Replacements in a nanobody against an ABM domain protein

The target is an ABM domain-containing protein from the Asgard group of archaea, and its sequence here may cover just one domain. The site spans the end of a helix, nearby strands and their adjoining loops, which the binder, a 124-residue nanobody, meets with CDR2 and CDR3.

Target sequence: MDSCKKDNSFVVMLKWDTMEEAHDKIKQKCILIQNVGNLLEKYQFGKTIVSYYRTGKLLLTEVDHIESILSKLFS

Starting nanobody: QVKLEESGGGLVQAGGSLRLSCAASERSVSRYAMAWFRQAPGAEREFVAVISWSGDSTYYADSVKGRFTISRDNAKVTVYLQMNNLKREDTAVYFCAVPKGLSGSLDPGSYDYWGQGTQVTVSS

A model of the two together, with the target as the first chain:
Amino acid sequence: MDSCKKDNSFVVMLKWDTMEEAHDKIKQKCILIQNVGNLLEKYQFGKTIVSYYRTGKLLLTEVDHIESILSKLFS
Amino acid sequence: QVKLEESGGGLVQAGGSLRLSCAASERSVSRYAMAWFRQAPGAEREFVAVISWSGDSTYYADSVKGRFTISRDNAKVTVYLQMNNLKREDTAVYFCAVPKGLSGSLDPGSYDYWGQGTQVTVSS
Repeated sequence: MDSCKKDNSFVVMLKWDTMEEAHDKIKQKCILIQNVGNLLEKYQFGKTIVSYYRTGKLLLTEVDHIESILSKLFS
Repeated sequence: QVKLEESGGGLVQAGGSLRLSCAASERSVSRYAMAWFRQAPGAEREFVAVISWSGDSTYYADSVKGRFTISRDNAKVTVYLQMNNLKREDTAVYFCAVPKGLSGSLDPGSYDYWGQGTQVTVSS
């Protein structure tokens, strides 16, 4: 389903005890392109958009290979 | 103390090209994003382009997409801006900058370290 669509998007739910580390890695690897108060930060990582929500939800859009993107972000 | 030194500016005809360089005085800058901003006379400093510390992520202002390319050489602790198909509205002082925080961003307020600037003048 998702692999055949034009807009590949994935939701990742972070555990609260790893959120700070994950957030730091996203900040380090990505370019902050939008900040909506304390609710949402949007980052550019290559062609992929990484949306970081205060609740610990990540929304990744424009993803070619989810496993590759997650490995690059969090390694 | 971080010092940033831009070079490569000058006078160029519209449609021409220039390559700007910005060298950092401290090796530690290779672990930071680096960005280019510009300021025309009487205007606010505006975002041009930014590159992440590894070079894996870049972002461009809409006005320069497809014409400008940001790159970096971490061995030389230097960021570059290749400017092609230059237009009269590209005339400005160009500044390189390094953020204090982890992320590069589009907001000049996120940057604590700035070069002195290099003038780019595009004649018609």

Numbering runs sequentially along each chain and follows no antibody scheme. Every structure and binding verdict here comes from computation, with nothing measured. Each mutant is built from and compared with the reference, the best design so far. Replacements are always in the binder, and the residues they contact are the target's.

What does S54D/S57N/S103V do to the starting design? Ser54 has no steady partner, Ser57 hydrogen-bonds to the Lys29 backbone and touches Ile31, and Ser103 bonds to the Lys27 backbone. The mutant is predicted to be advantageous and becomes the reference. Asn57 bridges the Lys29 and Gly46 backbones and rests on Phe45, Val103 lies against Lys27 and Leu32, and Asp54 grazes Lys29. These gains may outweigh the lost backbone bonds to Lys27 and Gln28.

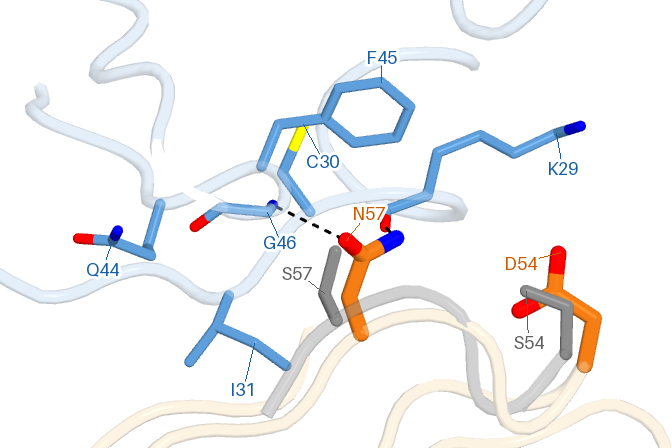
S57N and S54D near target Lys29, Phe45 and Gly46, with old side chains gray, new ones orange and target residues blue. Throughout, dashed lines are the polar contacts of just the one model drawn; the discussion ignores those that don't recur across predictions.

How does S52A/W53Y/Y59N/S105D fare? Ser52 skims Gln28, Lys29 and Ile31, Trp53 leans on Gln28, Tyr59 covers Ile31, Ile33 and Gln44, and Ser105 touches Leu32. The changes are predicted to be tolerated, without displacing the reference. Asn59 trades the ring's packing for a hydrogen bond to Gln44. New backbone bonds from binder Arg31 and Thr58 may help offset the reduced nonpolar contact.

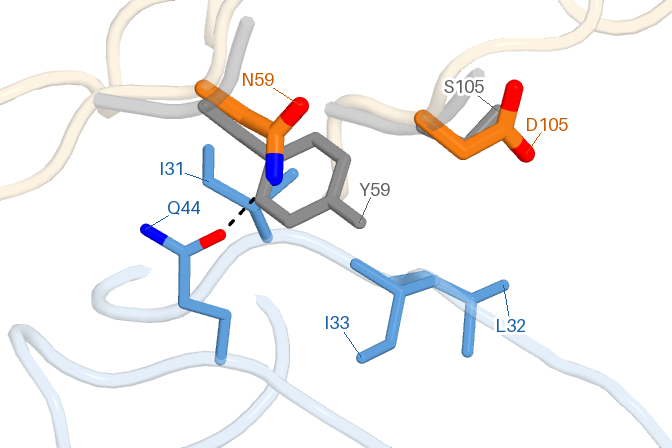
Y59N and S105D beside target Ile31, Leu32, Ile33 and Gln44.

What about V50I/Y59I/G104Y? Val50 and Tyr59 both contact Ile31, while Gly104 pairs backbone to backbone with Leu32. Affinity is expected to fall sharply. No reliable pose emerges, so crowding by a ring in place of glycine is only a guess.

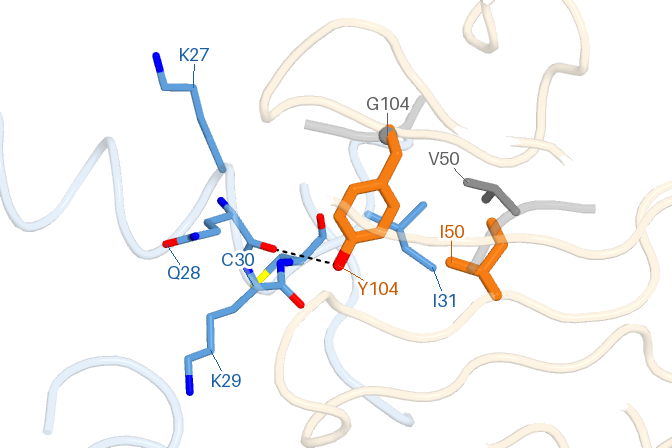
G104Y and V50I near target Lys27 through Ile31.

And V50M/Y59V/G104V/S105W? This alters the same three contacts, plus that of Ser105 with Leu32. The mutant is predicted to be severely damaging and cannot be placed with confidence. Valine lacks glycine's backbone freedom, though any of the four replacements could be responsible.

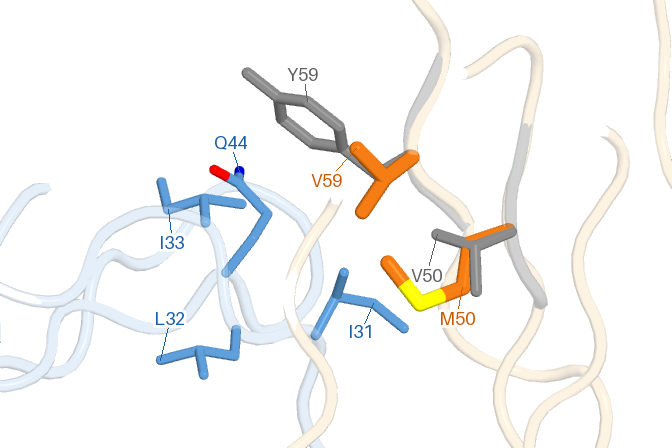
Y59V and V50M near target Ile31, Ile33 and Gln44, with the mutant laid onto the earlier pose.

What happens with W53S/V103T/S105T? Trp53 rests on Gln28, Val103 on Lys27 and Leu32, and Ser105 on Leu32. The modelled interaction is about as strong as before, and the reference stays. Ser53 only brushes Gln28, suggesting that the large ring is dispensable. Thr103, shaped like valine, keeps its packing and bonds to the Lys27 backbone, while Thr105 still meets Leu32.

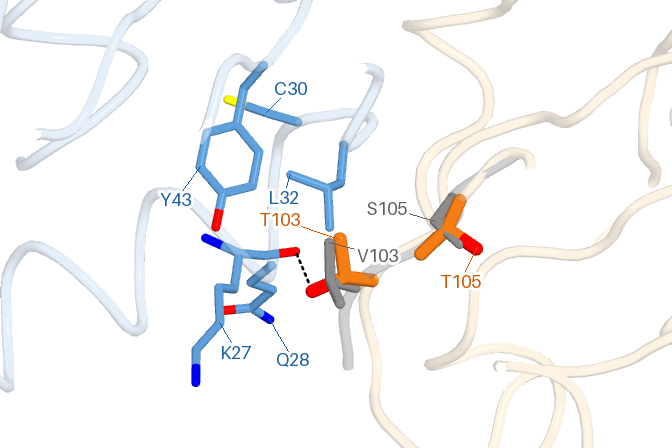
V103T and S105T beside target Lys27 and Leu32.

Where does I51F/S52N/G104Y/L106W lead? Ile51 and Ser52 lightly touch the target around Ile31, Gly104 bonds to Leu32, and Leu106 sits against Ile33. The modelled interaction gets much weaker, with no dependable pose. Three new aromatic rings may be too bulky, and Gly104 is again missing.

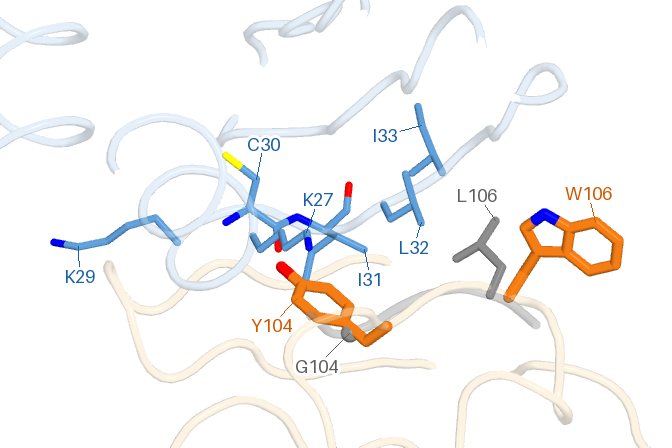
L106W and G104Y near target Ile31, Leu32 and Ile33, with the mutant overlaid on the earlier pose.

How does W53S/D54S/V103T/P108E compare? Trp53 contacts Gln28, Asp54 grazes Lys29, Val103 meets Lys27 and Leu32, and Pro108 has no steady partner. The set is expected to reduce affinity. Thr103 regains the backbone bond and reaches Tyr43, but Ser54 and Glu108 make no lasting contact. Since W53S and V103T were tolerated alongside S105T, the cost may lie in losing a charge near Lys29 or proline's rigidity.

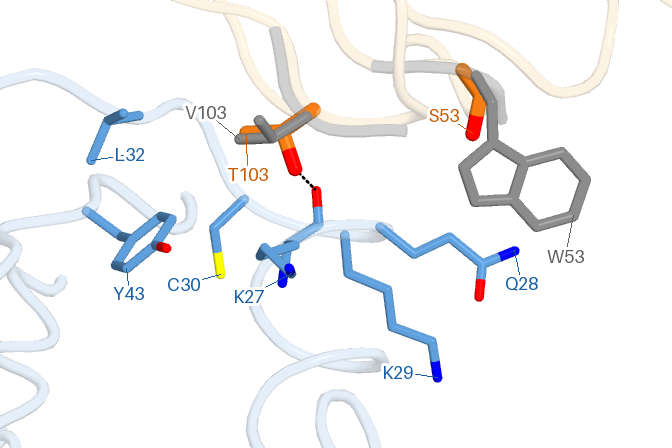
V103T and W53S near target Lys27, Gln28, Leu32 and Tyr43.

What comes of S52N/W53S/T58V/S105T? Ser52 skims Gln28, Lys29 and Ile31, Trp53 touches Gln28, Thr58 has no steady contact, and Ser105 touches Leu32. This mutant is expected to enhance affinity and becomes the reference. Asn52 lies against Lys29 and bonds to its backbone, the binder's Asp54 forms a salt bridge with that lysine, and both Asn57 and the Val58 backbone bond to Gln44. The richer polar network probably explains the gain, though no single replacement can be credited.

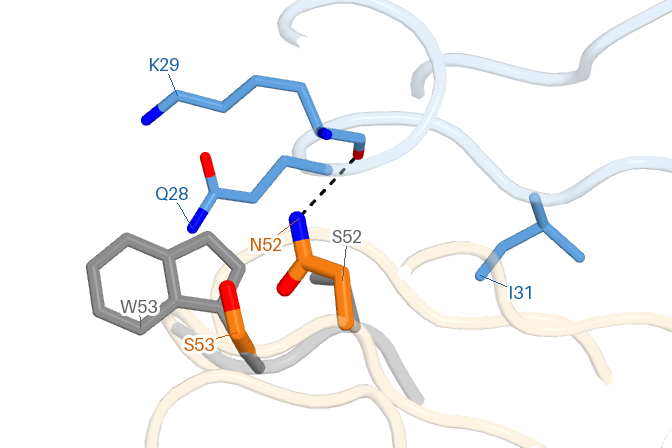
S52N and W53S beside target Gln28, Lys29 and Ile31.

What is the effect of N52S/V103N/T105R? Asn52 holds Lys29, Val103 now touches Lys27, Leu32 and Tyr43, and Thr105 meets Leu32. The predicted damage is large. Ser52 loses the backbone bond, Asn103 keeps only Lys27, and two bonds to Gln44 vanish, although Arg105 still reaches Leu32. Both loops appear to loosen their hold.

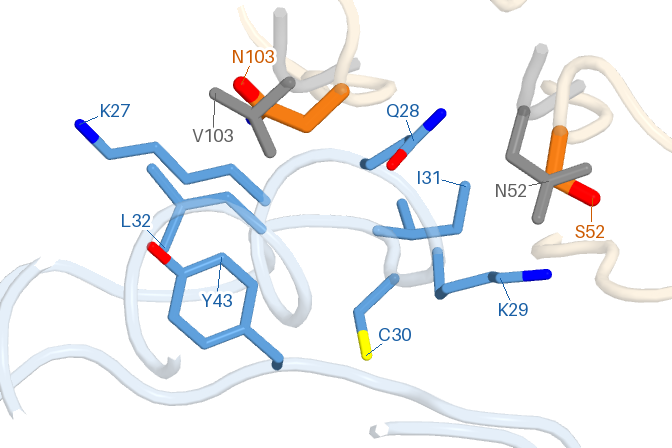
V103N and N52S near target Lys27, Lys29, Leu32 and Tyr43.

What about R31Y/N57T/V103N? The binder's Arg31 has no steady contact, Asn57 bonds to Lys29, Gln44 and Gly46, and Val103 meets Lys27, Leu32 and Tyr43. A steep drop in affinity is expected. Thr57 packs against several residues but bonds only to Gly46, and Asn103 shifts to Gln28 and Cys30. A lone hydroxyl probably cannot stand in for an amide that links several groups.

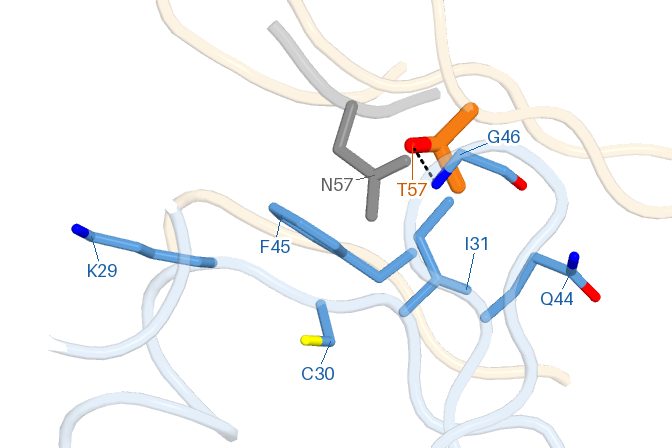
N57T among target Lys29, Ile31, Gln44, Phe45 and Gly46.

How does V50M/S53N/T105S turn out? Val50 rests on Ile31, Ser53 brushes Gln28, and Thr105 contacts Leu32. The modelled interaction weakens greatly, leaving no trustworthy pose. Earlier references carried Ser105, so the longer Met50 or the new Asn53 is the likelier cause.

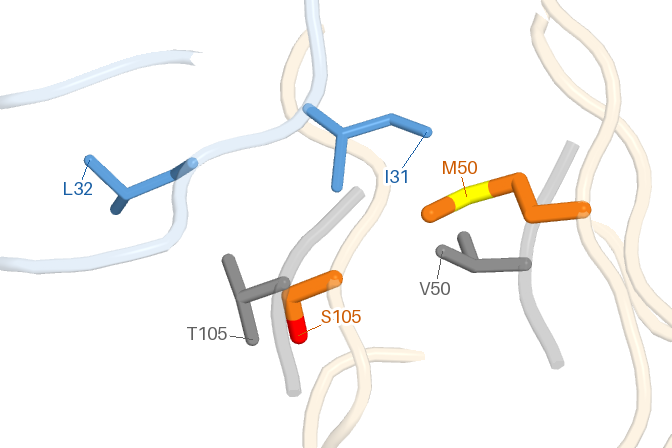
V50M and T105S near target Ile31 and Leu32.

What does N52H/V58L/L102G bring? Asn52 bonds to Lys29, the Val58 backbone bonds to Gln44, and Leu102 grazes Asp24 and Lys27. The mutant is predicted to be strongly damaging. His52 bonds to the Gln28 and Lys29 backbones, but the Asp54 salt bridge, the bond from position 58 and Val103's contact with Leu32 all disappear. The larger side chains may push their neighbours out of line.

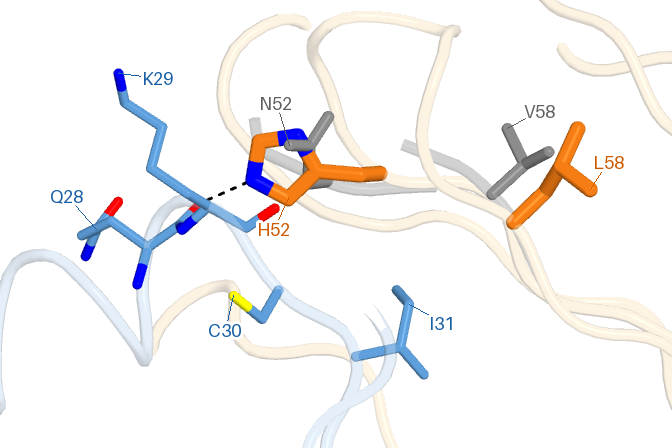
N52H and V58L near target Gln28, Lys29 and Ile31.

And R31S/S53Q/Y59L/G104M? Arg31 has no steady partner, Ser53 brushes Gln28, Tyr59 covers Ile31, Ile33 and Gln44, and Gly104 pairs with Leu32. These replacements are expected to reduce affinity greatly. Met104 keeps the backbone bond and adds packing from Lys29 to Ile31, and Gln53 bonds to Gln28. However, both Leu59 and the binder's Leu106 lose Ile33, so making room for methionine may shift the loops.

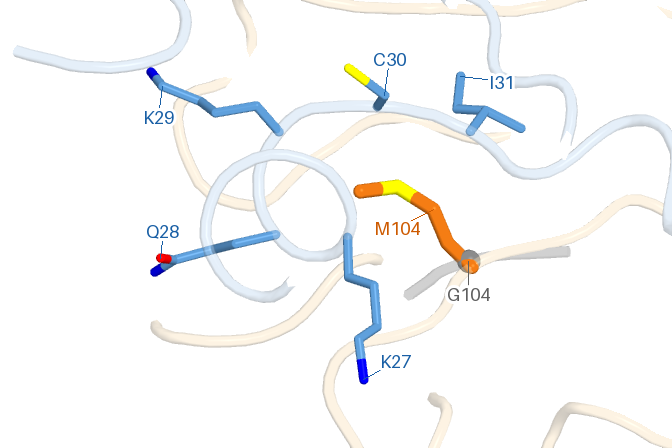
G104M beside target Lys29, Cys30 and Ile31.

What follows from V50I/N52G/Y59F/V103D? Val50 and Tyr59 share Ile31, Asn52 holds Lys29, and Val103 touches Lys27, Leu32 and Tyr43. The modelled interaction gets far weaker, and the pose is uncertain. Glycine has no amide side chain to offer Lys29, and aspartate may suit the nonpolar Leu32 poorly.

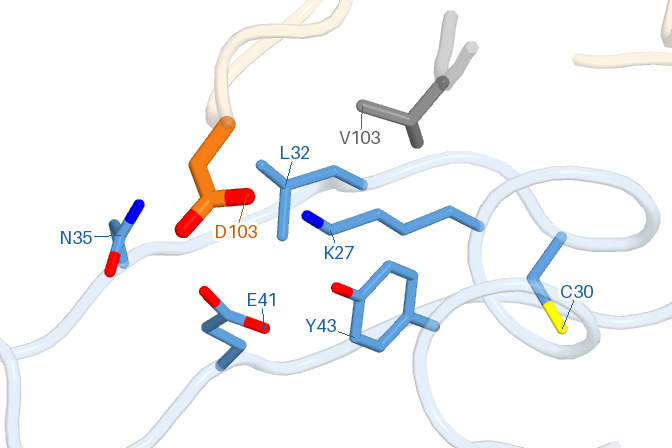
V103D near target Lys27, Leu32 and Tyr43, with the mutant superimposed on the earlier pose.

How does I51V/N57S/T105W behave? Ile51 grazes Ile31, Asn57 links Lys29, Gln44 and Gly46, and Thr105 meets Leu32. The combination is predicted to be highly damaging and yields no reliable complex. Serine may be too short to span the asparagine's partners, and tryptophan may crowd Leu32.

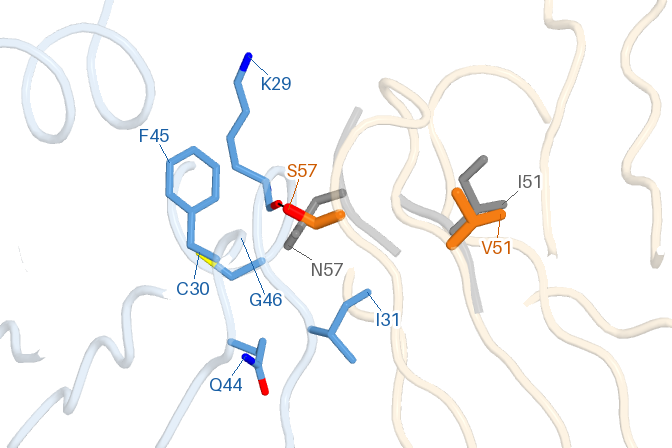
N57S and I51V near target Lys29, Ile31, Gln44 and Gly46.

What does A33P/V58G/L102Y do? The binder's Ala33 has no steady contact, Val58 bonds to Gln44 through its backbone, and Leu102 skims Asp24 and Lys27. The modelled interaction gets stronger, making this the reference. Gly58 keeps the bond, which needs no side chain. Pro33 has no steady partner, Tyr102 only brushes Lys27 and Gln28, and Val103 leaves Leu32, so these contacts do not explain the gain.

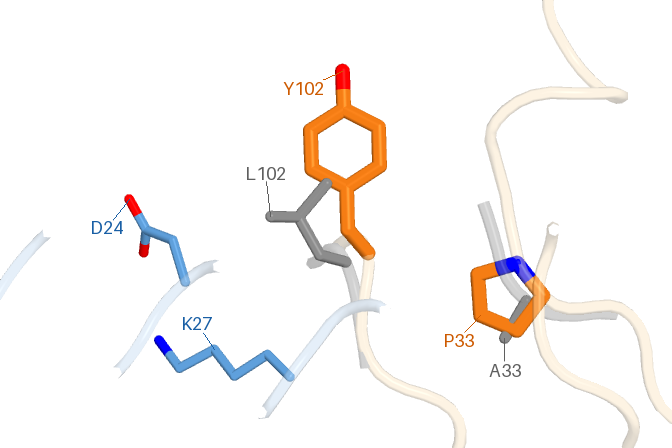
L102Y and A33P, with target Asp24 and Lys27.

How does D54E/G58S/L106V compare? Asp54 pairs with Lys29, Gly58 bonds to Gln44, and Leu106 rests on Ile33. Affinity is expected to decline. Glu54 and Val106 keep their partners, but Ser58 loses the backbone bond. The binder's Asp56 also gives up a salt bridge to Lys29, and Asn57 a bond to Gln44, suggesting that this network depends on precise geometry.

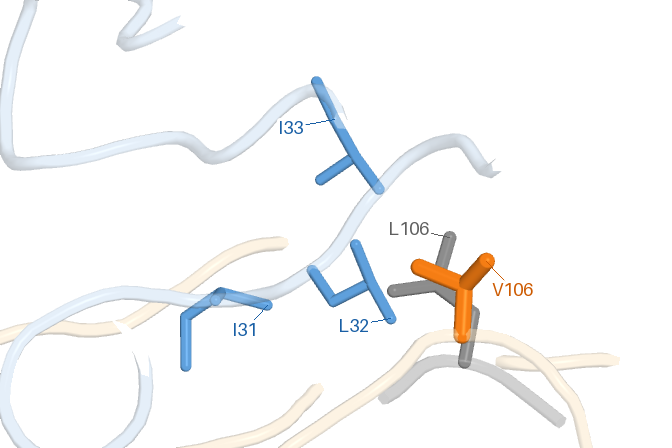
L106V beside target Ile31, Leu32 and Ile33.

What about N57I/V103L/T105V? Asn57 bonds to Lys29, Gln44 and Gly46, Val103 touches Lys27, and Thr105 meets Leu32. Heavy damage is predicted, with no credible pose. Isoleucine's side chain cannot hydrogen-bond, which plausibly leaves the target's backbone groups without partners.

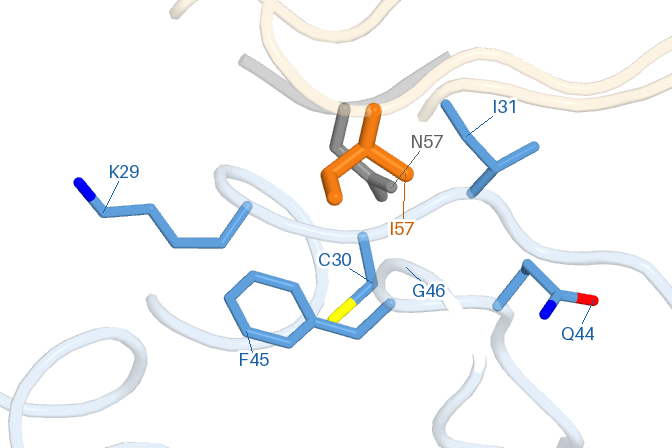
N57I near target Lys29, Gln44, Phe45 and Gly46.

The best design overall is the A33P/V58G/L102Y mutant, which also carries S54D/S57N/S103V and S52N/W53S/S105T. It is predicted to bind far better than the start, with moderate confidence in its interface.

Final nanobody: QVKLEESGGGLVQAGGSLRLSCAASERSVSRYPMAWFRQAPGAEREFVAVINSDGDNGYYADSVKGRFTISRDNAKVTVYLQMNNLKREDTAVYFCAVPKGYVGTLDPGSYDYWGQGTQVTVSS

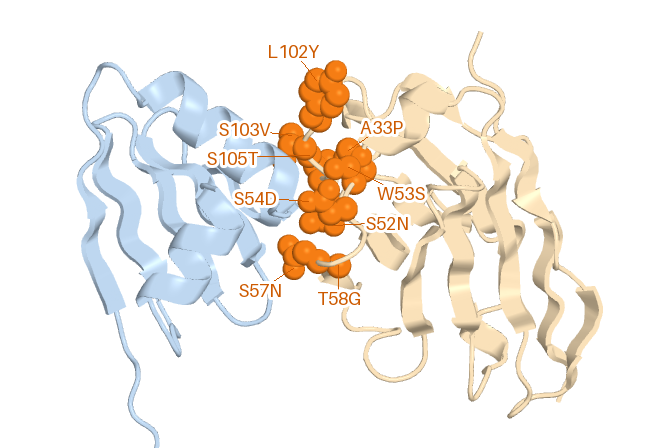
The whole final complex, with the target pale blue, the binder pale orange and side chains that differ from the start as orange spheres.

What does this target want from a binder? In CDR2, the predictions favor amides at 52 and 57 to bond with the target backbone at Lys29, Gln44 and Gly46, and aspartates at 54 and 56 to pair with Lys29. Position 58 contributes its backbone, for which glycine suffices, and 53 can be small. Val50, Tyr59 and Leu106 cover the target's Ile31 and Ile33, although one tolerated mutant has Asn59. In CDR3, the predictions favor valine or possibly threonine at 103 against Lys27, glycine at 104 to pair with Leu32, and a compact polar residue at 105.

They disfavor enlarging Val50 or Gly104, removing Asn52 or Asn57, placing asparagine or aspartate at 103, and adding bulk at 105. Every mutant carries several replacements, so these preferences are inferred from patterns, and none is tested alone.